# Side-chain substitutions in a minibinder against a DUF3304 protein

A phenylalanine in a loop marked one end of the site on this target, a DUF3304 domain-containing protein from Burkholderiaceae. Beyond it lay strands that mixed acidic and hydrophobic side chains.

Target sequence: MGGQTRNLPRPSPMIHAKNDFHRTAAWIAFILECCQFPNRGALAAQFENAGIVDVCECGCNSFGLSMATPELAPGIVTSGHGYGLVFEADFRSRVEDGKTGSLEILLFANDSGHLSYVEIDYCGNAFPVPEQMDLDSMPYHVFESSRLIRT

Starting 72-residue minibinder: QFNLSLKLDDDEDDVYIQDDDYYVRLPRFDDPRTGGEFFVLEIADLVLGRYYKYFIAPEAVPSLTVTLPRRR

Co-folded model of the target and the binder:
């Protein structure tokens, strides 16, 4: 299968969605605790001050963000460099039958430097994310953009 | 434009190249249903903000090259 990941559209005017999904909240908590993002406070501020948008209605775990109060959440990368991938953390996973997989978390920022999309892939997006899995708490692979603000 | 050859030895799980313009990675994954292996080519154009994944059969990995636009 020649799979492709969806390119996020450029940010539109602010769109607010209630974050009532337990699954999305659990992923946010995991990301903040386990991804080893260099400036956790800045990342937490992104989630605290943005509306969650584009939650997949088909059970996809990925979701978008639209910054609601940018004055309370400085960017995670320098502005003016367009939309793009800025961080990736990959975790070994185990499912109930003892099989091992990989859970990949990719963070994309927009031109203003704010987090705009969280992509959650299982085994390179070849399979749906399992409902239950045991994830390592330390990533086995990390990519960090040189533009990440590391204060 | 230029070509990247991605050589992944049999016992390696991943190879990657990162510079100012590109992040290119070829991770090996185990199929969680069968235990068989497959590879996914990841290409991030860090200047234009484009991001792609391609499934690569194990037979193609020894000769895999990636052609990318030259920017510098």
């Amino acid at each position: 299968m020649g799979g492709q990941t969806r390119n996020l559209p450029r940010p539109s005017p602010m769109i607010h969605a209630k974050n009532d999904f337990h699954r999305t909240a659990a992923w946010i908590a995991f990301i903040l605790e386990c991804c080893q993002f260099p400036n956790r406070g800045a990342l937490a501020a992104q989630f605290e001050n943005a509306g969650i948008v584009d939650v997949c209605e088909c059970g996809c775990n990925s979701f978008g963000l639209s910054m609601a109060t940018p004055e309370l959440a400085p960017g995670i990368v320098t502005s003016g460099h367009g939309y793009g991938l800025v961080f990736e953390a990959d975790f070994r996973s185990r499912v109930e039958d003892g099989k091992t997989g990989s859970l990949e978390i990719l963070l994309f920022a927009n031109d203003s430097g704010h987090l705009s999309y969280v992509e959650i892939d299982y085994c390179g997006n070849a399979f749906p994310v399992p409902e239950q899995m045991d994830l390592d708490s330390m990533p086995y692979h990390v990519f960090e953009s040189s533009r990440l603000i590391r204060t | 434009q230029f070509n990247l050859s991605l050589k992944l030895d049999d016992d390696e799980d991943d190879v990657y190249i990162q510079d100012d313009d590109y992040y290119v990675r070829l991770p090996r994954f185990d199929d969680p249903r069968t235990g068989g292996e497959f590879f996914v080519l990841e290409i991030a154009d860090l200047v234009l903000g484009r991001y792609y994944k391609y499934f690569i059969a194990p037979e193609a990995v020894p000769s895999l090259t990636v052609t990318l636009p030259r920017r510098r």

All structures and outcomes here came from computation, and no affinity was measured. Each trial was compared with the parent sequence, the best design up to that point, which stayed the same unless a substitution was kept. Substituted residues belong to the binder, and their contact partners to the target.

## Trial 1: Y23N

Y23, on binder strand 3, rested against target L85 and F143 and hydrogen-bonded to E88 and H141. With asparagine there, predicted binding was greatly reduced. The binder could not be placed reliably, perhaps because a short amide could not span the hydrophobic and polar partners.

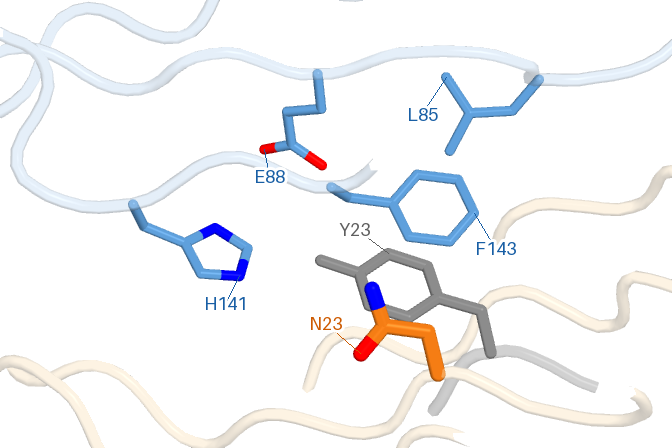
Y23N, with the old side chain in gray, the new one in orange, and target L85, E88, H141 and F143 in blue. Each close-up shows one of several predicted models, with close polar atoms joined by dashes; the discussion ignores those that don't recur across predictions.

## Trial 2: E42Q

On strand 4, E42 held its negative charge close to that of target E88. The glutamine variant was more likely to bind, by the model, and became the parent sequence. Q42 only grazed E88 and G124, so the benefit probably came from relieving repulsion. Binder K53 also gained a salt bridge to target E119, while binder P32 and F38 lost their packing against C123.

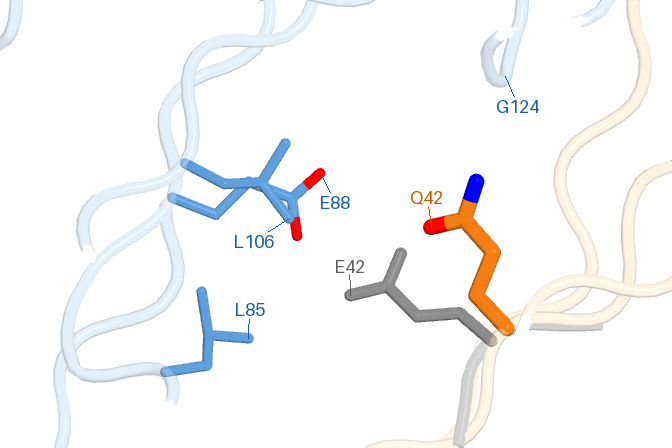
E42Q beside target L85, E88, L106 and G124.

## Trial 3: Y23H

Histidine put a smaller ring where Y23 met target L85, F143, E88 and H141. This was computed to be strongly unfavorable. No dependable pose emerged, suggesting that aromatic character alone could not replace tyrosine's reach and hydroxyl.

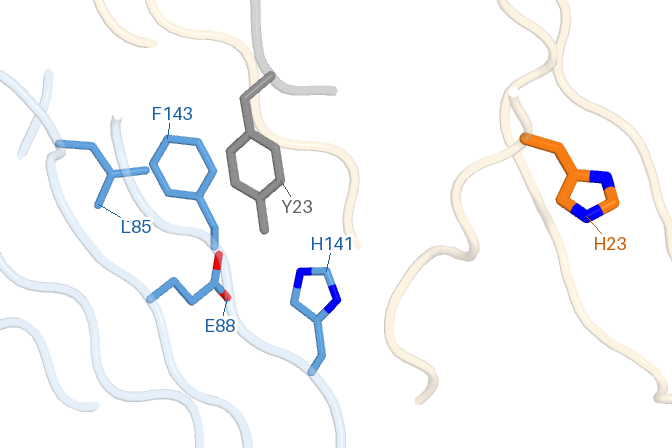
Y23H overlaid on the parent pose, with target L85, E88, H141 and F143.

## Trial 4: F29D

F29, on strand 3, lay across target S102, E104, C123 and G124. Aspartate made the design far less likely to bind, by the model. Its placement was uncertain, plausibly because the ring was gone and a negative charge would face E104.

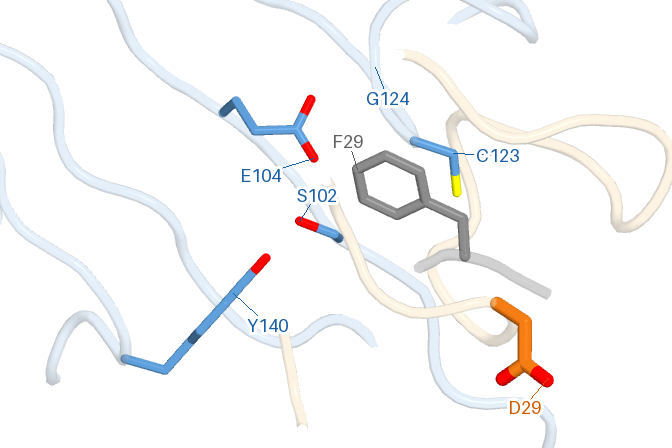
F29D overlaid on the parent pose, with target S102, E104, C123 and G124.

## Trial 5: L46K and K53R

Loop residue L46 touched target F143, and K53, on strand 5, formed salt bridges with E119 and D121. Together, the substitutions sharply reduced predicted binding. K46 only skimmed target H81, Y83 and G84, whereas R53 retained the bridges and added packing against N125. Either a poorly accommodated lysine or the bulkier arginine could have been responsible.

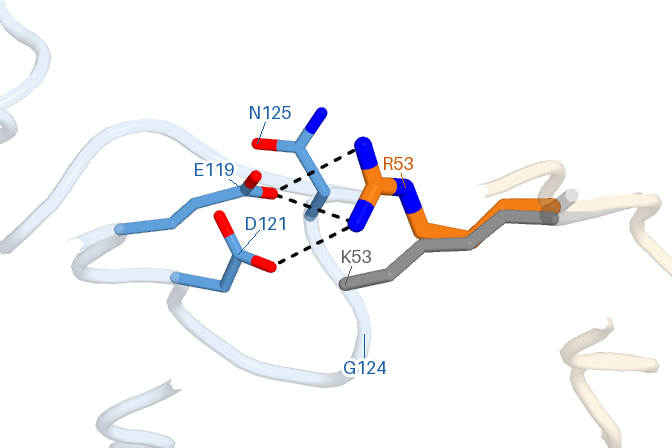
K53R with target E119, D121, G124 and N125.

## Trial 6: F29R

Arginine replaced the ring covering target S102, E104, C123 and G124. The change was computed to be highly unfavorable. Yet R29 formed salt bridges with D90 and E104, hydrogen-bonded to Y140 and still leaned on S102 and E104, and contacts appeared elsewhere. These gains apparently could not make up for a flat ring over C123 and G124, perhaps because burying a charge strips away its water.

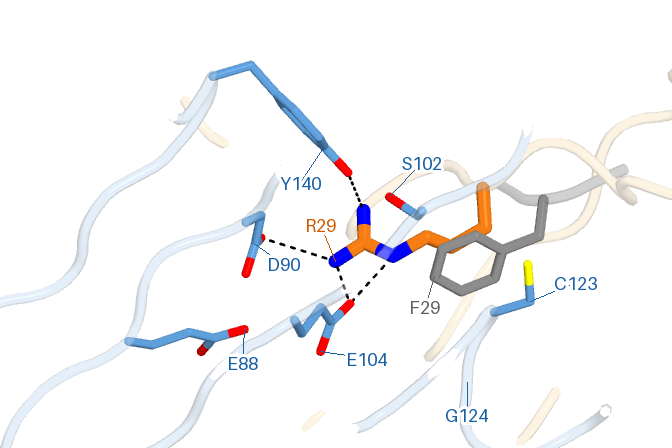
F29R among target D90, S102, E104, C123, G124 and Y140.

## Trial 7: R25Q and F29K

R25, on strand 3, paired with target E88 and D90 and lay against H141, while F29 covered the patch around C123. By the model, the double variant was much less likely to bind. It had no reliable pose. Losing the salt bridges, the ring or both may have been the cause.

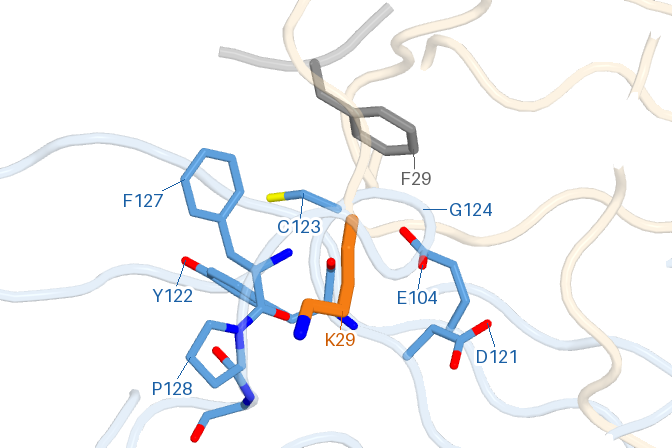
F29K overlaid on the parent pose, near target E104, Y122, C123 and G124.

## Trial 8: D31E

D31, on strand 3, sat against F127, the target's loop phenylalanine. Lengthening it to glutamate greatly reduced predicted binding. The complex could not be modelled with confidence. Since the charge was the same, the position probably depended on aspartate's compact shape.

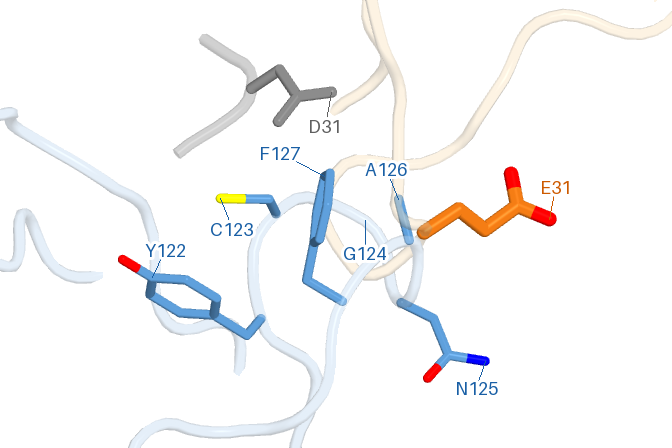
D31E overlaid on the parent pose, beside the target stretch from Y122 to F127.

## Trial 9: D30N and P32L

D30 lightly brushed target T100 and C123, and P32, in the following loop, contacted F127. The pair was computed to be unfavorable. N30 made no lasting contact, and L32 met K99 and Y122 instead of F127. Target E104 gained a salt bridge from binder R25 but lost its packing with F29. Removing proline may have loosened the loop, though neither substitution was tested alone.

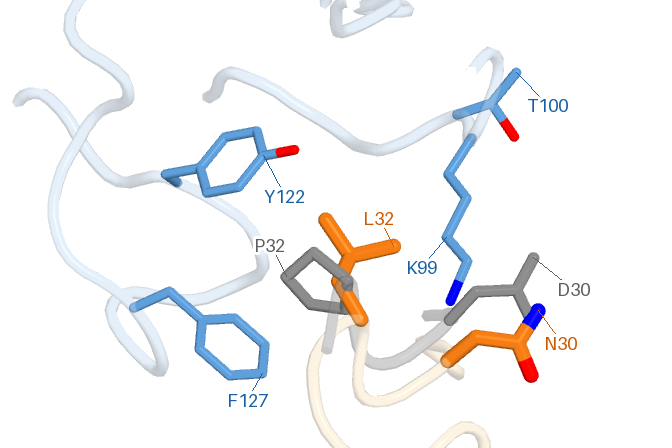
P32L and D30N with target K99, T100, Y122 and F127.

## Trial 10: F29V

Valine offered a smaller hydrophobic group where F29 spanned target S102, E104, C123 and G124. Predicted binding was steeply reduced. V29 reached only C123, and binder K53 lost its bridge to E119. Nearby binder residues gained contacts with target K99, T100 and C123, but these seemingly did not replace the ring's coverage.

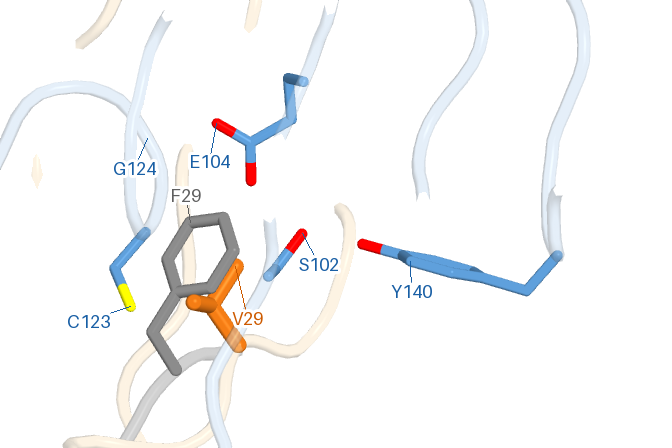
F29V facing target S102, E104, C123 and G124.

## Trial 11: F29N

Asparagine brought a neutral amide to F29's place over target S102, E104, C123 and G124. The model rated this variant far less likely to bind. It found no convincing pose, which suggested that aspartate's earlier result involved more than charge repulsion.

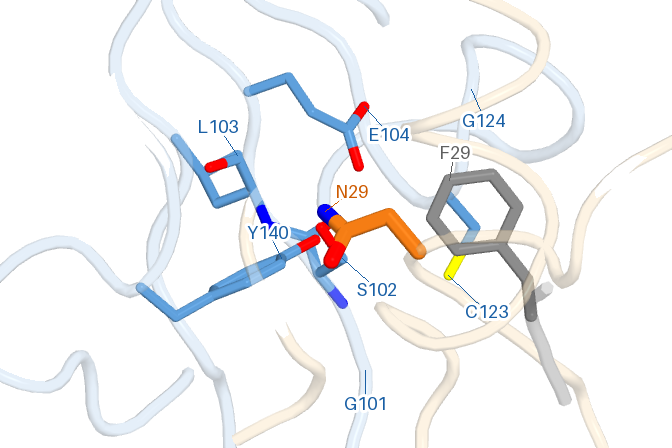
F29N overlaid on the parent pose, with target S102, E104, C123 and G124.

## Trial 12: L46Q

Glutamine replaced the loop leucine that touched target F143. Predicted binding improved, and L46Q joined E42Q in the parent sequence. Q46 hydrogen-bonded to the backbone of target L85. A neutral amide probably suited this spot because it could engage polar groups that leucine could not.

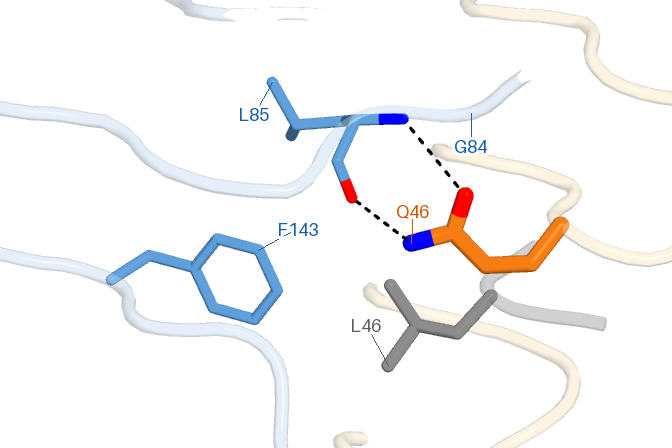
L46Q near target G84, L85 and F143.

## Trial 13: F29V and Q46T

Both substitutions shortened a side chain: F29 on the patch around target C123, and Q46 at the L85 backbone. The combination was computed to be very unfavorable. No trustworthy pose resulted. Valine alone had already been costly, so threonine's effect remained unclear.

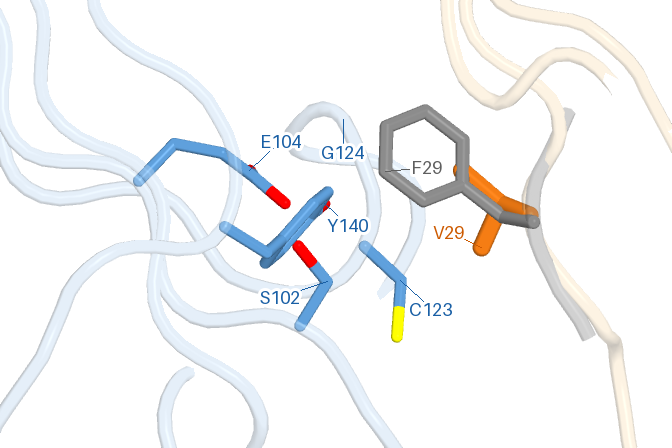
F29V overlaid on the parent pose, with target S102, E104, C123 and G124.

## Trial 14: F29K and D31F

Lysine replaced the ring over target E104 and its neighbors, and phenylalanine replaced the aspartate against F127. The result was a large reduction in predicted binding. K29 formed a salt bridge with E104, but F31 found no steady partner. Binder F38 came away from A126 and F127, and target G124 traded binder V40 for F55. The pair probably disturbed the fit along this target loop.

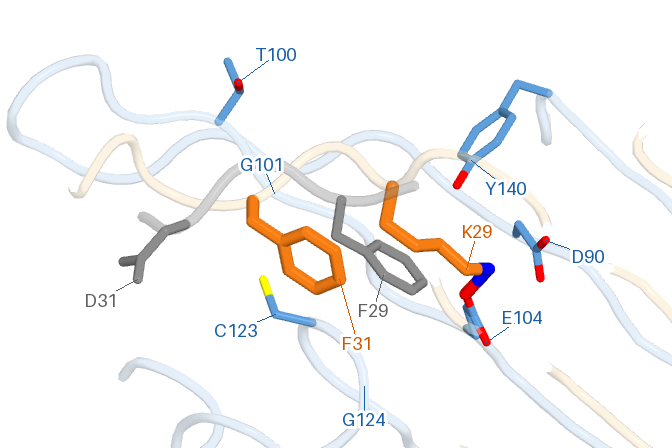
F29K and D31F with target T100, E104, C123 and G124.

## Trial 15: D31R

Arginine reversed the charge of D31, which lay against target F127. This design was much less likely to bind, by the model. R31 scarcely reached F127, binder R33 lost its own contact with that ring, and binder K53 lost its bridge to E119. As with glutamate and phenylalanine, a larger side chain seemed to fit poorly.

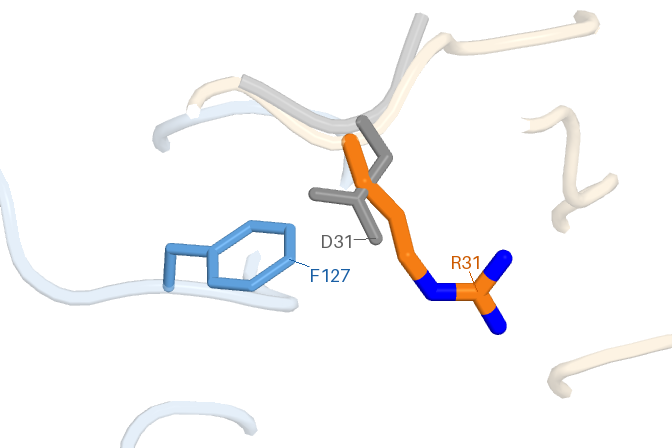
D31R beside target F127.

## Trial 16: R25Y and Y51F

R25 bridged to target E88 and D90 and touched H141, while Y51, on strand 5, nestled against L85, L106 and F108. Changing both was computed to be strongly unfavorable. The pose was unresolved. Loss of the positive charge was a plausible cause, but a role for Y51's hydroxyl could not be excluded.

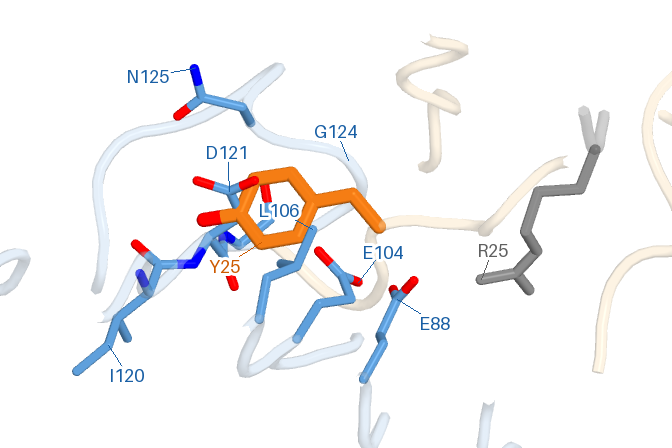
R25Y overlaid on the parent pose, near target E88, E104, L106 and D121.

## Trial 17: D20Y and K53Y

Loop residue D20 hydrogen-bonded to target S146, and K53 paired with E119 and D121. With tyrosine at both positions, predicted binding was heavily reduced. Y20 hardly met S146, while Y53 hydrogen-bonded to the acids and rested on G124 and N125. Neutral hydrogen bonds may have been a poor exchange for salt bridges, although D20Y could also have contributed.

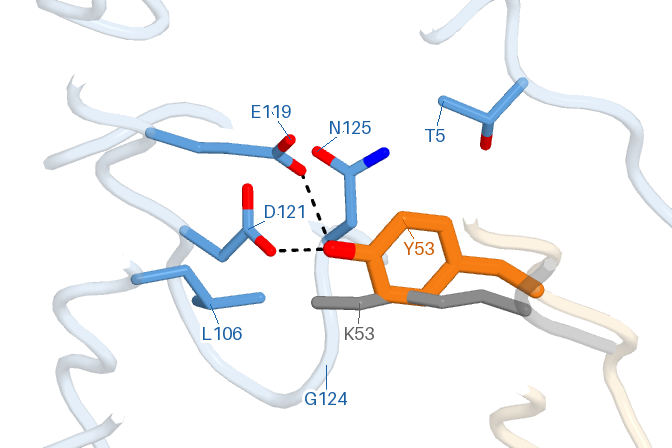
K53Y with target E119, D121, G124 and N125.

## Trial 18: Y23W

In this parent sequence, Y23 contacted target L85 and F143 and hydrogen-bonded to H141. Tryptophan left the design far less likely to bind, by the model. No arrangement was predicted with confidence. With smaller and larger replacements faring alike, the site appeared to require tyrosine's particular shape and hydroxyl.

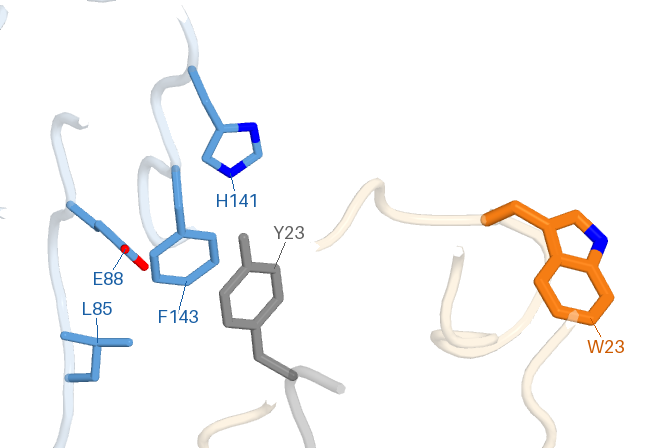
Y23W overlaid on the parent pose, with target L85, E88, H141 and F143.

## Trial 19: P27Q and D30H

On strand 3, P27 had no persistent target contact, and D30 only grazed T100 and C123. The pair was computed to be favorable, and both were kept. Q27 hydrogen-bonded to target Y140, while H30 just brushed C123. The pose shifted: binder D13 gained a salt bridge to R92, Y16 packing against H141, and Q18 a hydrogen bond to the E144 backbone, while V40 left G124. Replacing proline may have both regularized the strand and supplied a polar contact, but the substitutions' contributions were not separated.

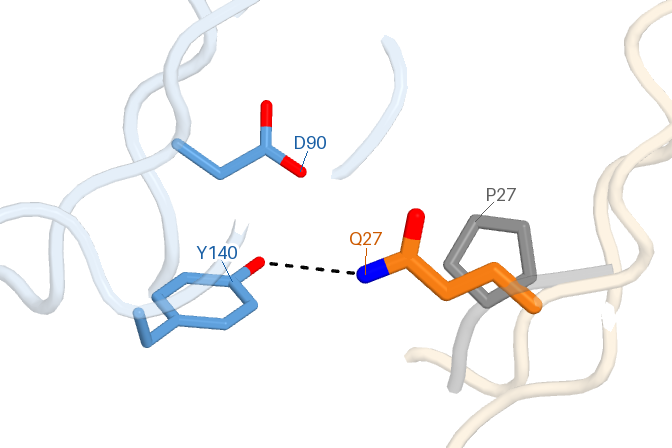
P27Q with target D90 and Y140.

## What this target wants from a binder

The best design carried P27Q, D30H, E42Q and L46Q. Its interface was modelled confidently, and predicted binding was greatly improved over the start.

Final sequence: QFNLSLKLDDDEDDVYIQDDDYYVRLQRFHDPRTGGEFFVLQIADQVLGRYYKYFIAPEAVPSLTVTLPRRR

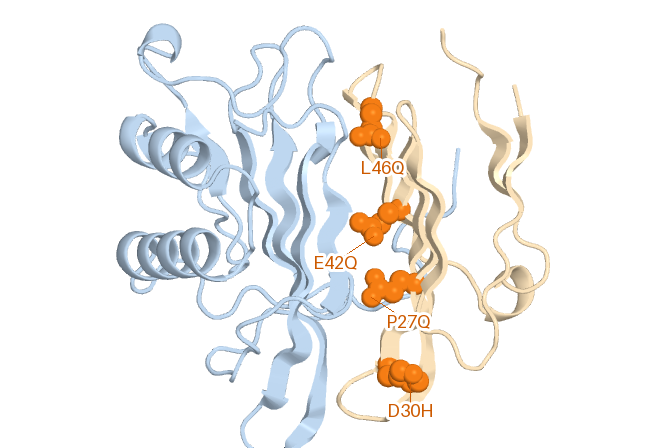
The final complex, with the target in pale blue, the binder in pale orange and the side chains that differ from the start as orange spheres.

The predictions favored an interface built on binder strand 3: tyrosine at 23 against target L85, F143 and H141, phenylalanine at 29 across S102, E104, C123 and G124, and compact aspartate at 31 beside F127. Binder R25 and K53 supplied positive charges for the target's acids, though they were only varied alongside other positions. Binder F38 and Y51 added aromatic packing.

Around these, the predictions favored neutral polar side chains. In the final model, binder Q42 hydrogen-bonded to target E88, Q46 to S145, and Q27, introduced together with H30, to Y140. The predictions argued against placing an acid at 42 beside target E88, enlarging position 31, or replacing the rings at 23 and 29, even when a replacement offered new salt bridges.